# Fitting a nanobody to a DUF3781 protein

This site on a DUF3781 domain-containing protein from *Caldicellulosiruptor* mixes greasy methionines, aromatic rings and charged groups. The chemical problem is to cover its nonpolar surface without stranding polar atoms away from water. All structures and outcomes here come from a model and remain unverified by experiment.

Target: MKKLTIEFTREEAMYLLGYFTARAMEGYRFDEFEQGIIKKLADKCNVEFVFENGKILQARYKGNLFYCTTPQE

Starting nanobody: QVQLVESGGGLVQPGGSLRLSCAASGFTFAGYNMAWFRQAPGKEREGVSWLFLLLLSRTYVDSVKDRFTISRHNANNTVYLQMNMLKPEDTAIYYCAAQRVSNLSRDEDDYDYWGQGTQVTVSS

Predicted starting complex, target first:
């Protein structure tokens, strides 16, 4: 499988990640392929997401919890 | 040209509700965190609610927690502040503000764009 290398500044990566999180806030459910893309961008921004059934359950920034939804909802 | 335009302010009795709207134009909405600030007569402007997009975080000053709800609707570039159980101390000019998504700051000095404000008056 051929991989591409692209250089983003941290601010550019955060800007792109914002499009995904904007959809997340409106209830969009991401499939496994989309989650893979989001995780790559988030990692470079010191952001970690935990997904459940395609929805973001938790968000951490530099290890600190900033978002946590109630399980089972 | 960047514009933030607040609306929905007015006169309301204690215990009442208002919904403020902030229509944004001139920038890519998904690239910005949105916040609400307020300034009562003779007081310094204070933060009310912040929406940090990357972290899906909605935060509130303690005095409005559980009464106010910030939300955003990306299709129409609008952020809202639903204000319930209003009190006389909520009387202020309310401002919508925007910062780049990378700032992750509650400090008003880190907000680049501001609306003109909308008056909210809570009085019997």

Numbering is sequential along each chain, with no antibody scheme. Changes are always in the binder, and each mutant is built on and compared with the baseline, the best design so far.

## 1. A30L, G31S

In CDR1, A30 rests on target Y19 and G31 grazes target Y15. How does this mutant stack up against the baseline?

Prediction: Roughly level, so the baseline stays. L30 adds target A22 and S31 packs against Y15, but binder T28 and N74 lose hydrogen bonds, perhaps cancelling the benefit.

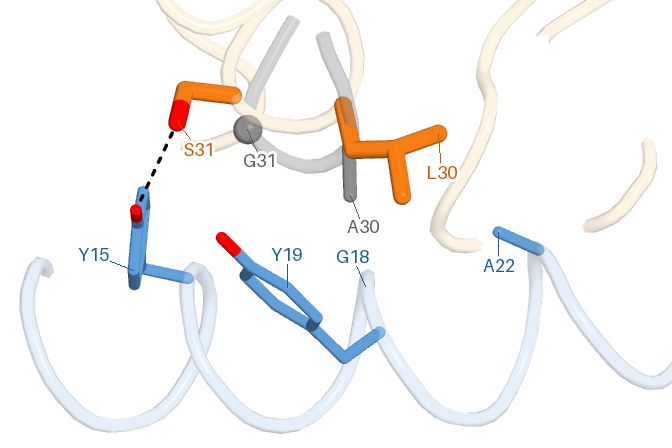
A30L and G31S near target Y15, Y19 and A22, with old side chains gray, new ones orange and target residues blue. Throughout, dashed lines are the polar contacts of just the one model drawn; the text follows the consensus of the predictions, so the two can differ.

## 2. T28S, L54K, L56Y

T28 hydrogen-bonds to target Y15. In CDR2, L54 touches target M14 and L17, while L56 nestles among target T21, A24, M25, F49, I56 and Y67. How does the mutant's affinity compare?

Prediction: It falls short, with no reliable pose. A charge and a bulky phenol may suit these greasy surroundings poorly.

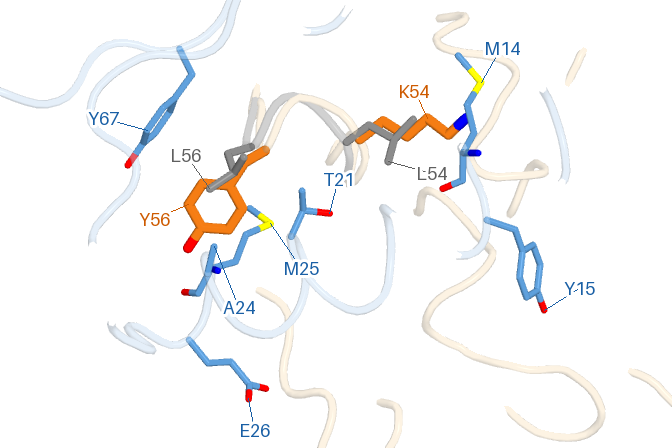
L54K and L56Y overlaid on the baseline pose near target M14, T21 and M25.

## 3. R100D, S102G

In CDR3, R100 forms a salt bridge with target E11, and S102 touches target M14. Would these changes tighten or loosen the grip?

Prediction: Loosen it. The pose is uncertain, but aspartate plausibly turns attraction to E11 into repulsion.

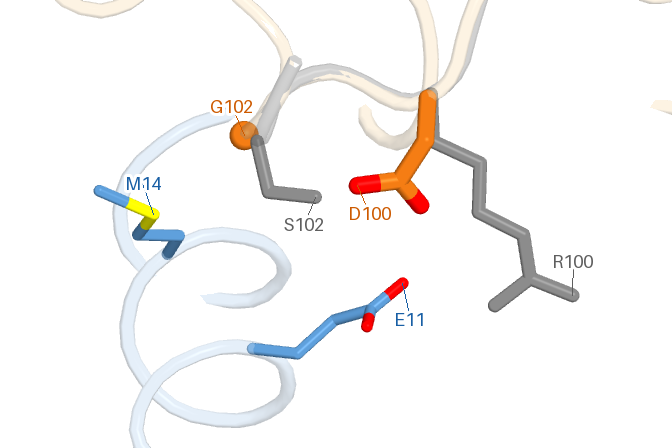
R100D and S102G overlaid on the baseline pose near target E11 and M14.

## 4. G31S, V101I, S102G

G31 brushes target Y15, while V101 and S102 lie against target M14. Gain, loss or no real change in binding?

Prediction: No real change, so the baseline stays. S31 packs on Y15, I101 keeps M14 and G102 nearly leaves it. Glycine seems tolerable here, which casts suspicion on R100D in mutant 3.

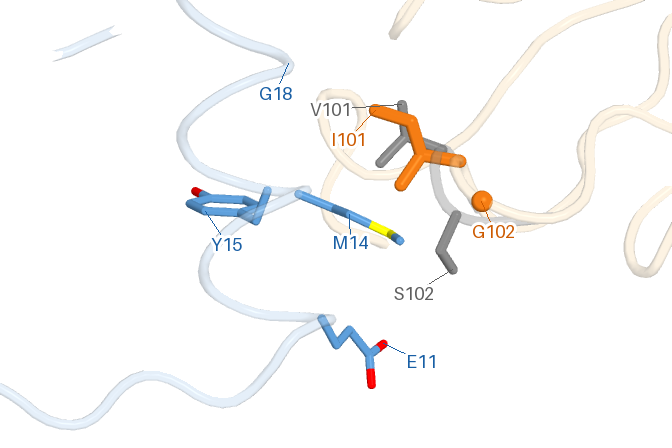
V101I and S102G near target E11, M14 and Y15.

## 5. L55V

L55 in CDR2 lies against target Y61 and F66. Does binding go up, down or stay flat?

Prediction: Up, and L55V enters the baseline. Valine keeps only F66, and binder N74 loses hydrogen bonds, so contacts do not explain the gain. A shorter, branched side chain may help the loop settle.

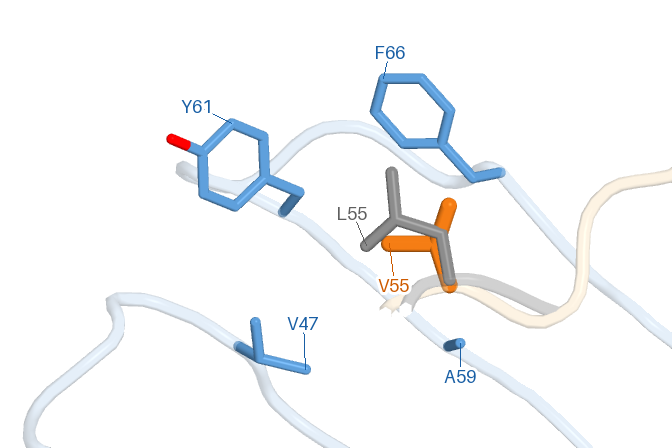
L55V near target A59, Y61 and F66.

## 6. A30L, G31S, N103S

A30 touches target Y19, G31 skims target Y15, and N103 has no lasting partner. Is this mutant affinity-enhancing, affinity-reducing or neutral?

Prediction: Affinity-enhancing, and all three changes are kept. L30 spans both tyrosines, S31 only skims Y15, and S103 stays unengaged. The CDR1 pair was neutral earlier, so N103S or the V55 background may matter.

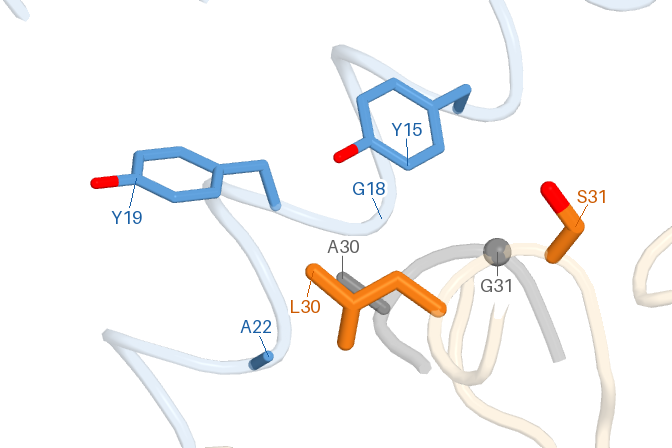
A30L and G31S near target Y15, G18 and Y19.

## 7. S31G, L54R, V55P

S31 grazes target Y15, L54 covers target M14 and L17, and V55 meets target F66. Where does this mutant stand against the baseline?

Prediction: Far behind, without a dependable pose. Arginine brings charge to a nonpolar patch, and proline may distort CDR2.

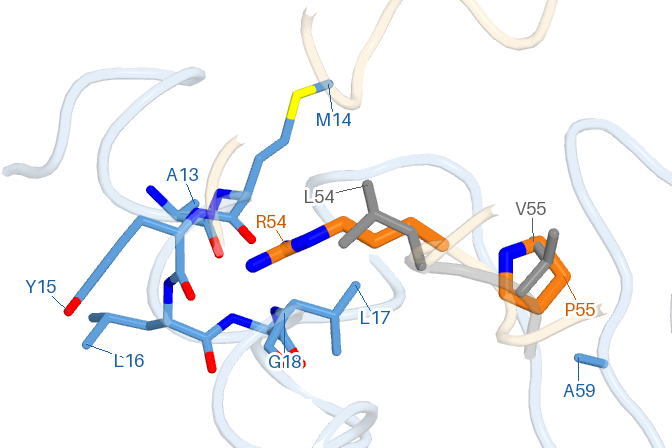
L54R and V55P overlaid on the baseline pose near target M14, L17 and A59.

## 8. S57D, R58Q, R100F

S57 brushes target F66, R58 leans on target M25, and R100 now lacks a steady partner. How does affinity compare after these changes?

Prediction: It falls far short, and the pose is unresolved. Aspartate beside an aromatic ring could be costly to strip of water, though any of the changes may contribute.

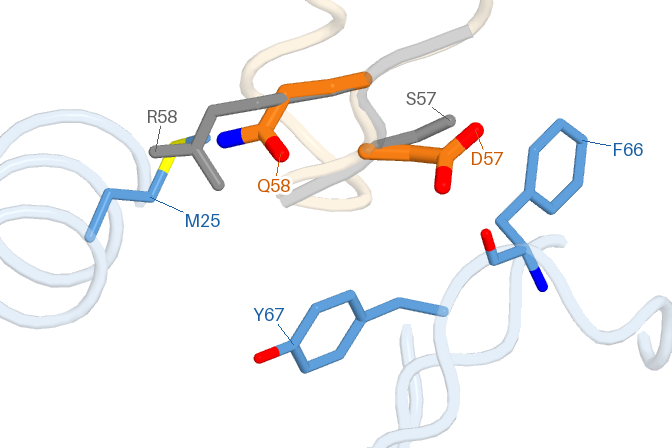
S57D and R58Q overlaid on the baseline pose near target M25, F66 and Y67.

## 9. F52N, S57T

F52 makes no consistent target contact, and S57 just reaches target F66. Would the grip tighten or loosen?

Prediction: Tighten, and both changes carry forward. T57 packs against F66, plausibly through its added methyl, while N52 grazes target M25. Binder L54 shifts from target M14 and L17 to V47, so wider rearrangement may contribute.

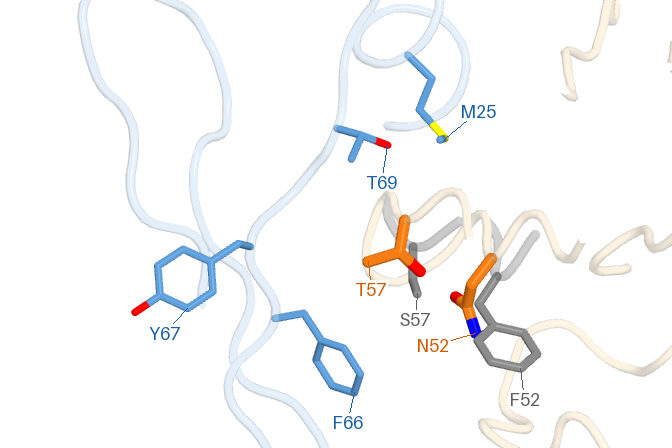
F52N and S57T near target M25, F66 and T69.

## 10. T28P, S102G

T28 rests on target Y15. S102 touches target M14, and its backbone hydrogen-bonds to target Y61 and K62. Gain, loss or no real change?

Prediction: Gain, and both changes are kept. P28 retains Y15, while G102 gives up M14 but keeps the backbone bonds. Proline might stiffen CDR1, or glycine ease CDR3's shape.

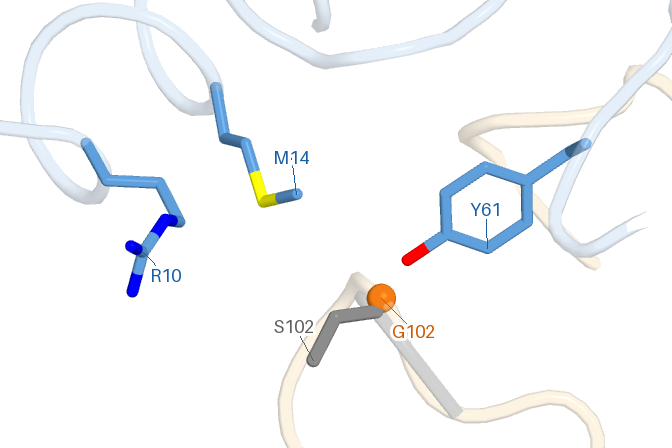
S102G near target R10, M14 and Y61.

## 11. P28R, R58K, L104V

P28 sits on target Y15. R58 packs against target M25 and T69 and hydrogen-bonds to their backbones. L104 touches target Y61, K62 and F66. Is binding up, down or flat?

Prediction: Up, making this the baseline. R28 keeps Y15, and V104 keeps both rings but leaves K62. K58 retains the packing and its own backbone bond to T69, without arginine's side-chain bonds. These contacts offer no clear explanation.

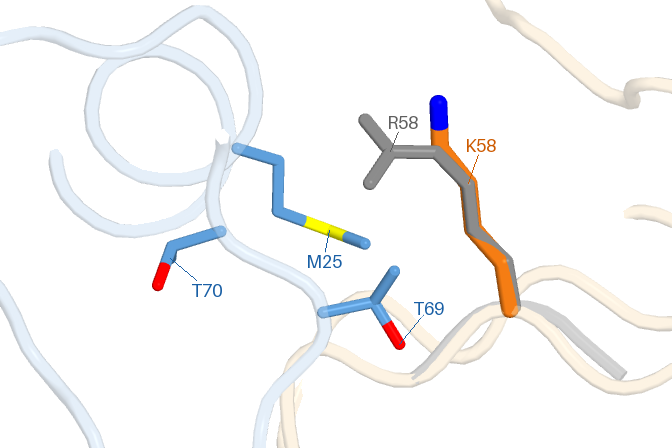
R58K near target M25, T69 and T70.

## 12. R28Y, V55I, L56F

R28 touches target Y15, and V55 now meets target A59, Y61 and F66. L56 fits among target T21, M25, F49, I56 and C68, pairing backbones with T69. Do these changes enhance affinity, reduce it or neither?

Prediction: Strongly affinity-reducing, with no trustworthy pose. Extra bulk may crowd CDR2, echoing the aromatic at position 56 in mutant 2.

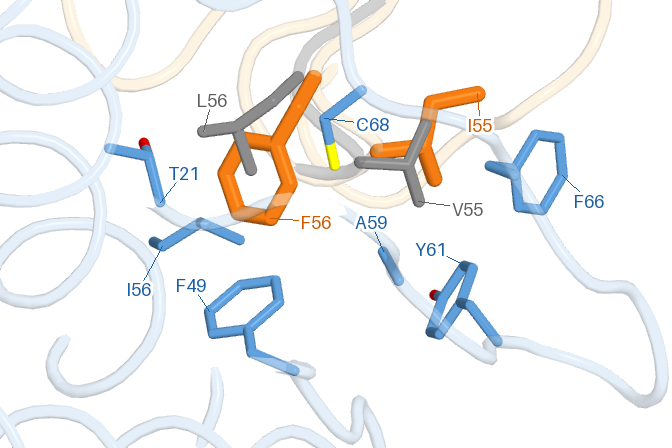
V55I and L56F overlaid on the baseline pose near target F49, I56 and F66.

## 13. K58R

K58 lies along target M25 and T69, its backbone bonded to T69. How does arginine stack up?

Prediction: About level, so lysine stays. Arginine regains hydrogen bonds to the M25 and T69 backbones but loses packing on T69. Either long, basic residue seems to serve, suggesting that mutant 11 owes its gain to its other changes.

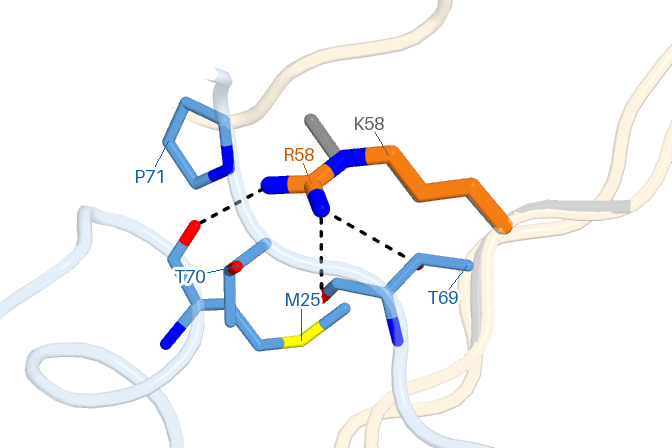
K58R near target M25, T69 and T70.

## 14. R28G, L54G

R28 lies on target Y15, and L54 now leans on target Y61. How does the mutant compare in affinity?

Prediction: It falls well short, and no pose is convincing. Glycines remove packing against both rings and may leave the loops too flexible.

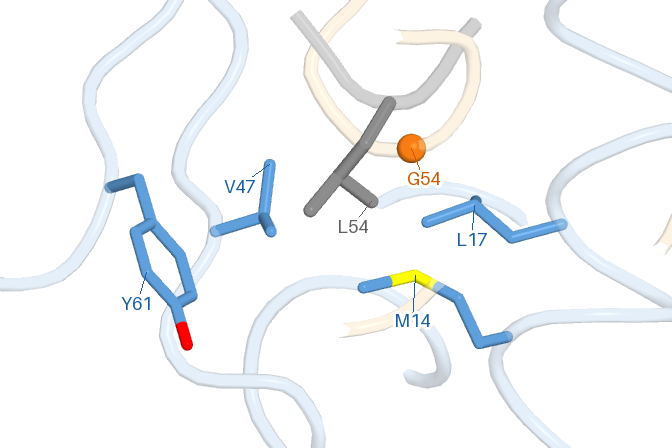
L54G near target M14, V47 and Y61.

## 15. S31A, V101P, G102E

S31 skims target Y15, V101 covers target M14, and G102's backbone bonds to target Y61 and K62. Tighter grip or looser?

Prediction: Much looser, with the pose in doubt. Proline or glutamate could disturb the CDR3 shape that supports those bonds.

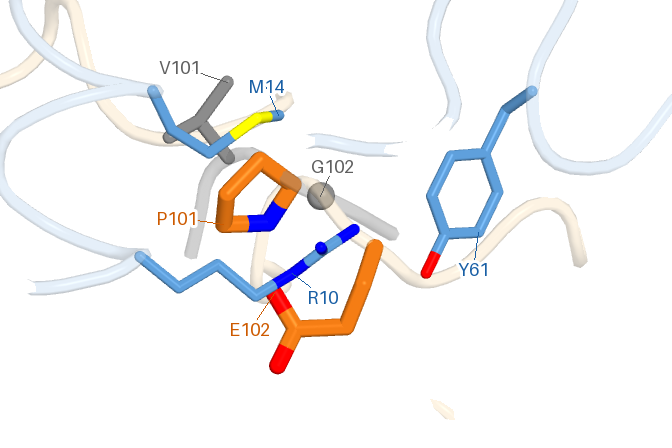
V101P and G102E near target R10, M14 and Y61.

## 16. L53E, V104L

L53 packs against target A22, its backbone bonded to target T21. V104 touches target Y61 and F66. Gain, loss or no real change?

Prediction: A large loss, with no settled pose. Earlier baselines accommodate L104, so glutamate against the target helix is the likelier cause.

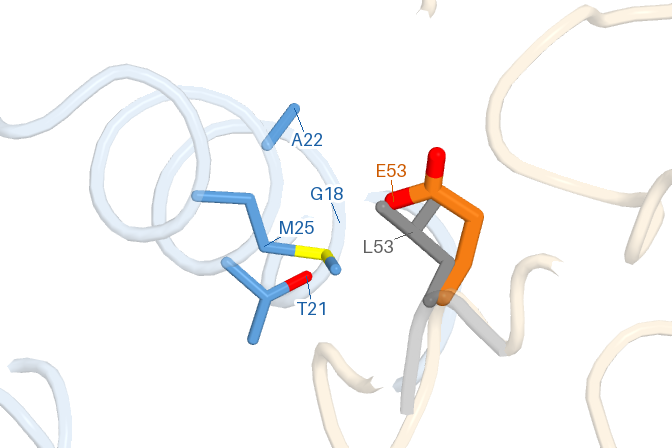
L53E overlaid on the baseline pose near target T21, A22 and M25.

## What this target wants

The best design is mutant 11, predicted to bind far better than the start, with a confidently modelled interface. It carries T28R, A30L, G31S, F52N, L55V, S57T, R58K, S102G, N103S and L104V.

Final nanobody: QVQLVESGGGLVQPGGSLRLSCAASGFRFLSYNMAWFRQAPGKEREGVSWLNLLVLTKTYVDSVKDRFTISRHNANNTVYLQMNMLKPEDTAIYYCAAQRVGSVSRDEDDYDYWGQGTQVTVSS

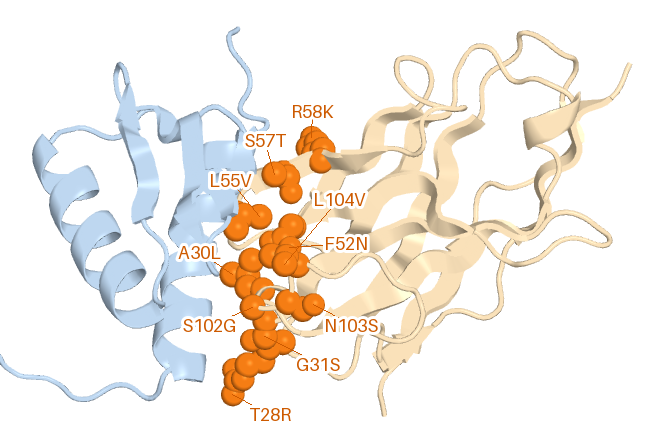
The final complex, with the target pale blue, the binder pale orange and side chains that differ from the start as orange spheres.

The predictions favor a largely nonpolar CDR2 at the center: binder leucines at 51, 53, 54 and 56, with L56 among target T21, M25, F49, I56 and C68. Compact, branched V55, T57 and V104 suit the aromatic patch around target F66. Position 58 takes lysine or arginine beside target M25 and T69.

On the flanks, binder R28 and L30 cover target Y15, with L30 also reaching Y19, and V101 covers target M14. A small residue at 102 suits the backbone bonds to target Y61 and K62.

The predictions disfavor mutants with charge at binder positions 53, 54 or 57, aromatics at 56, glycine at 54, proline at 55 or 101, or acids at 100 or 102. Each comes bundled with other changes, so these warnings are inferences.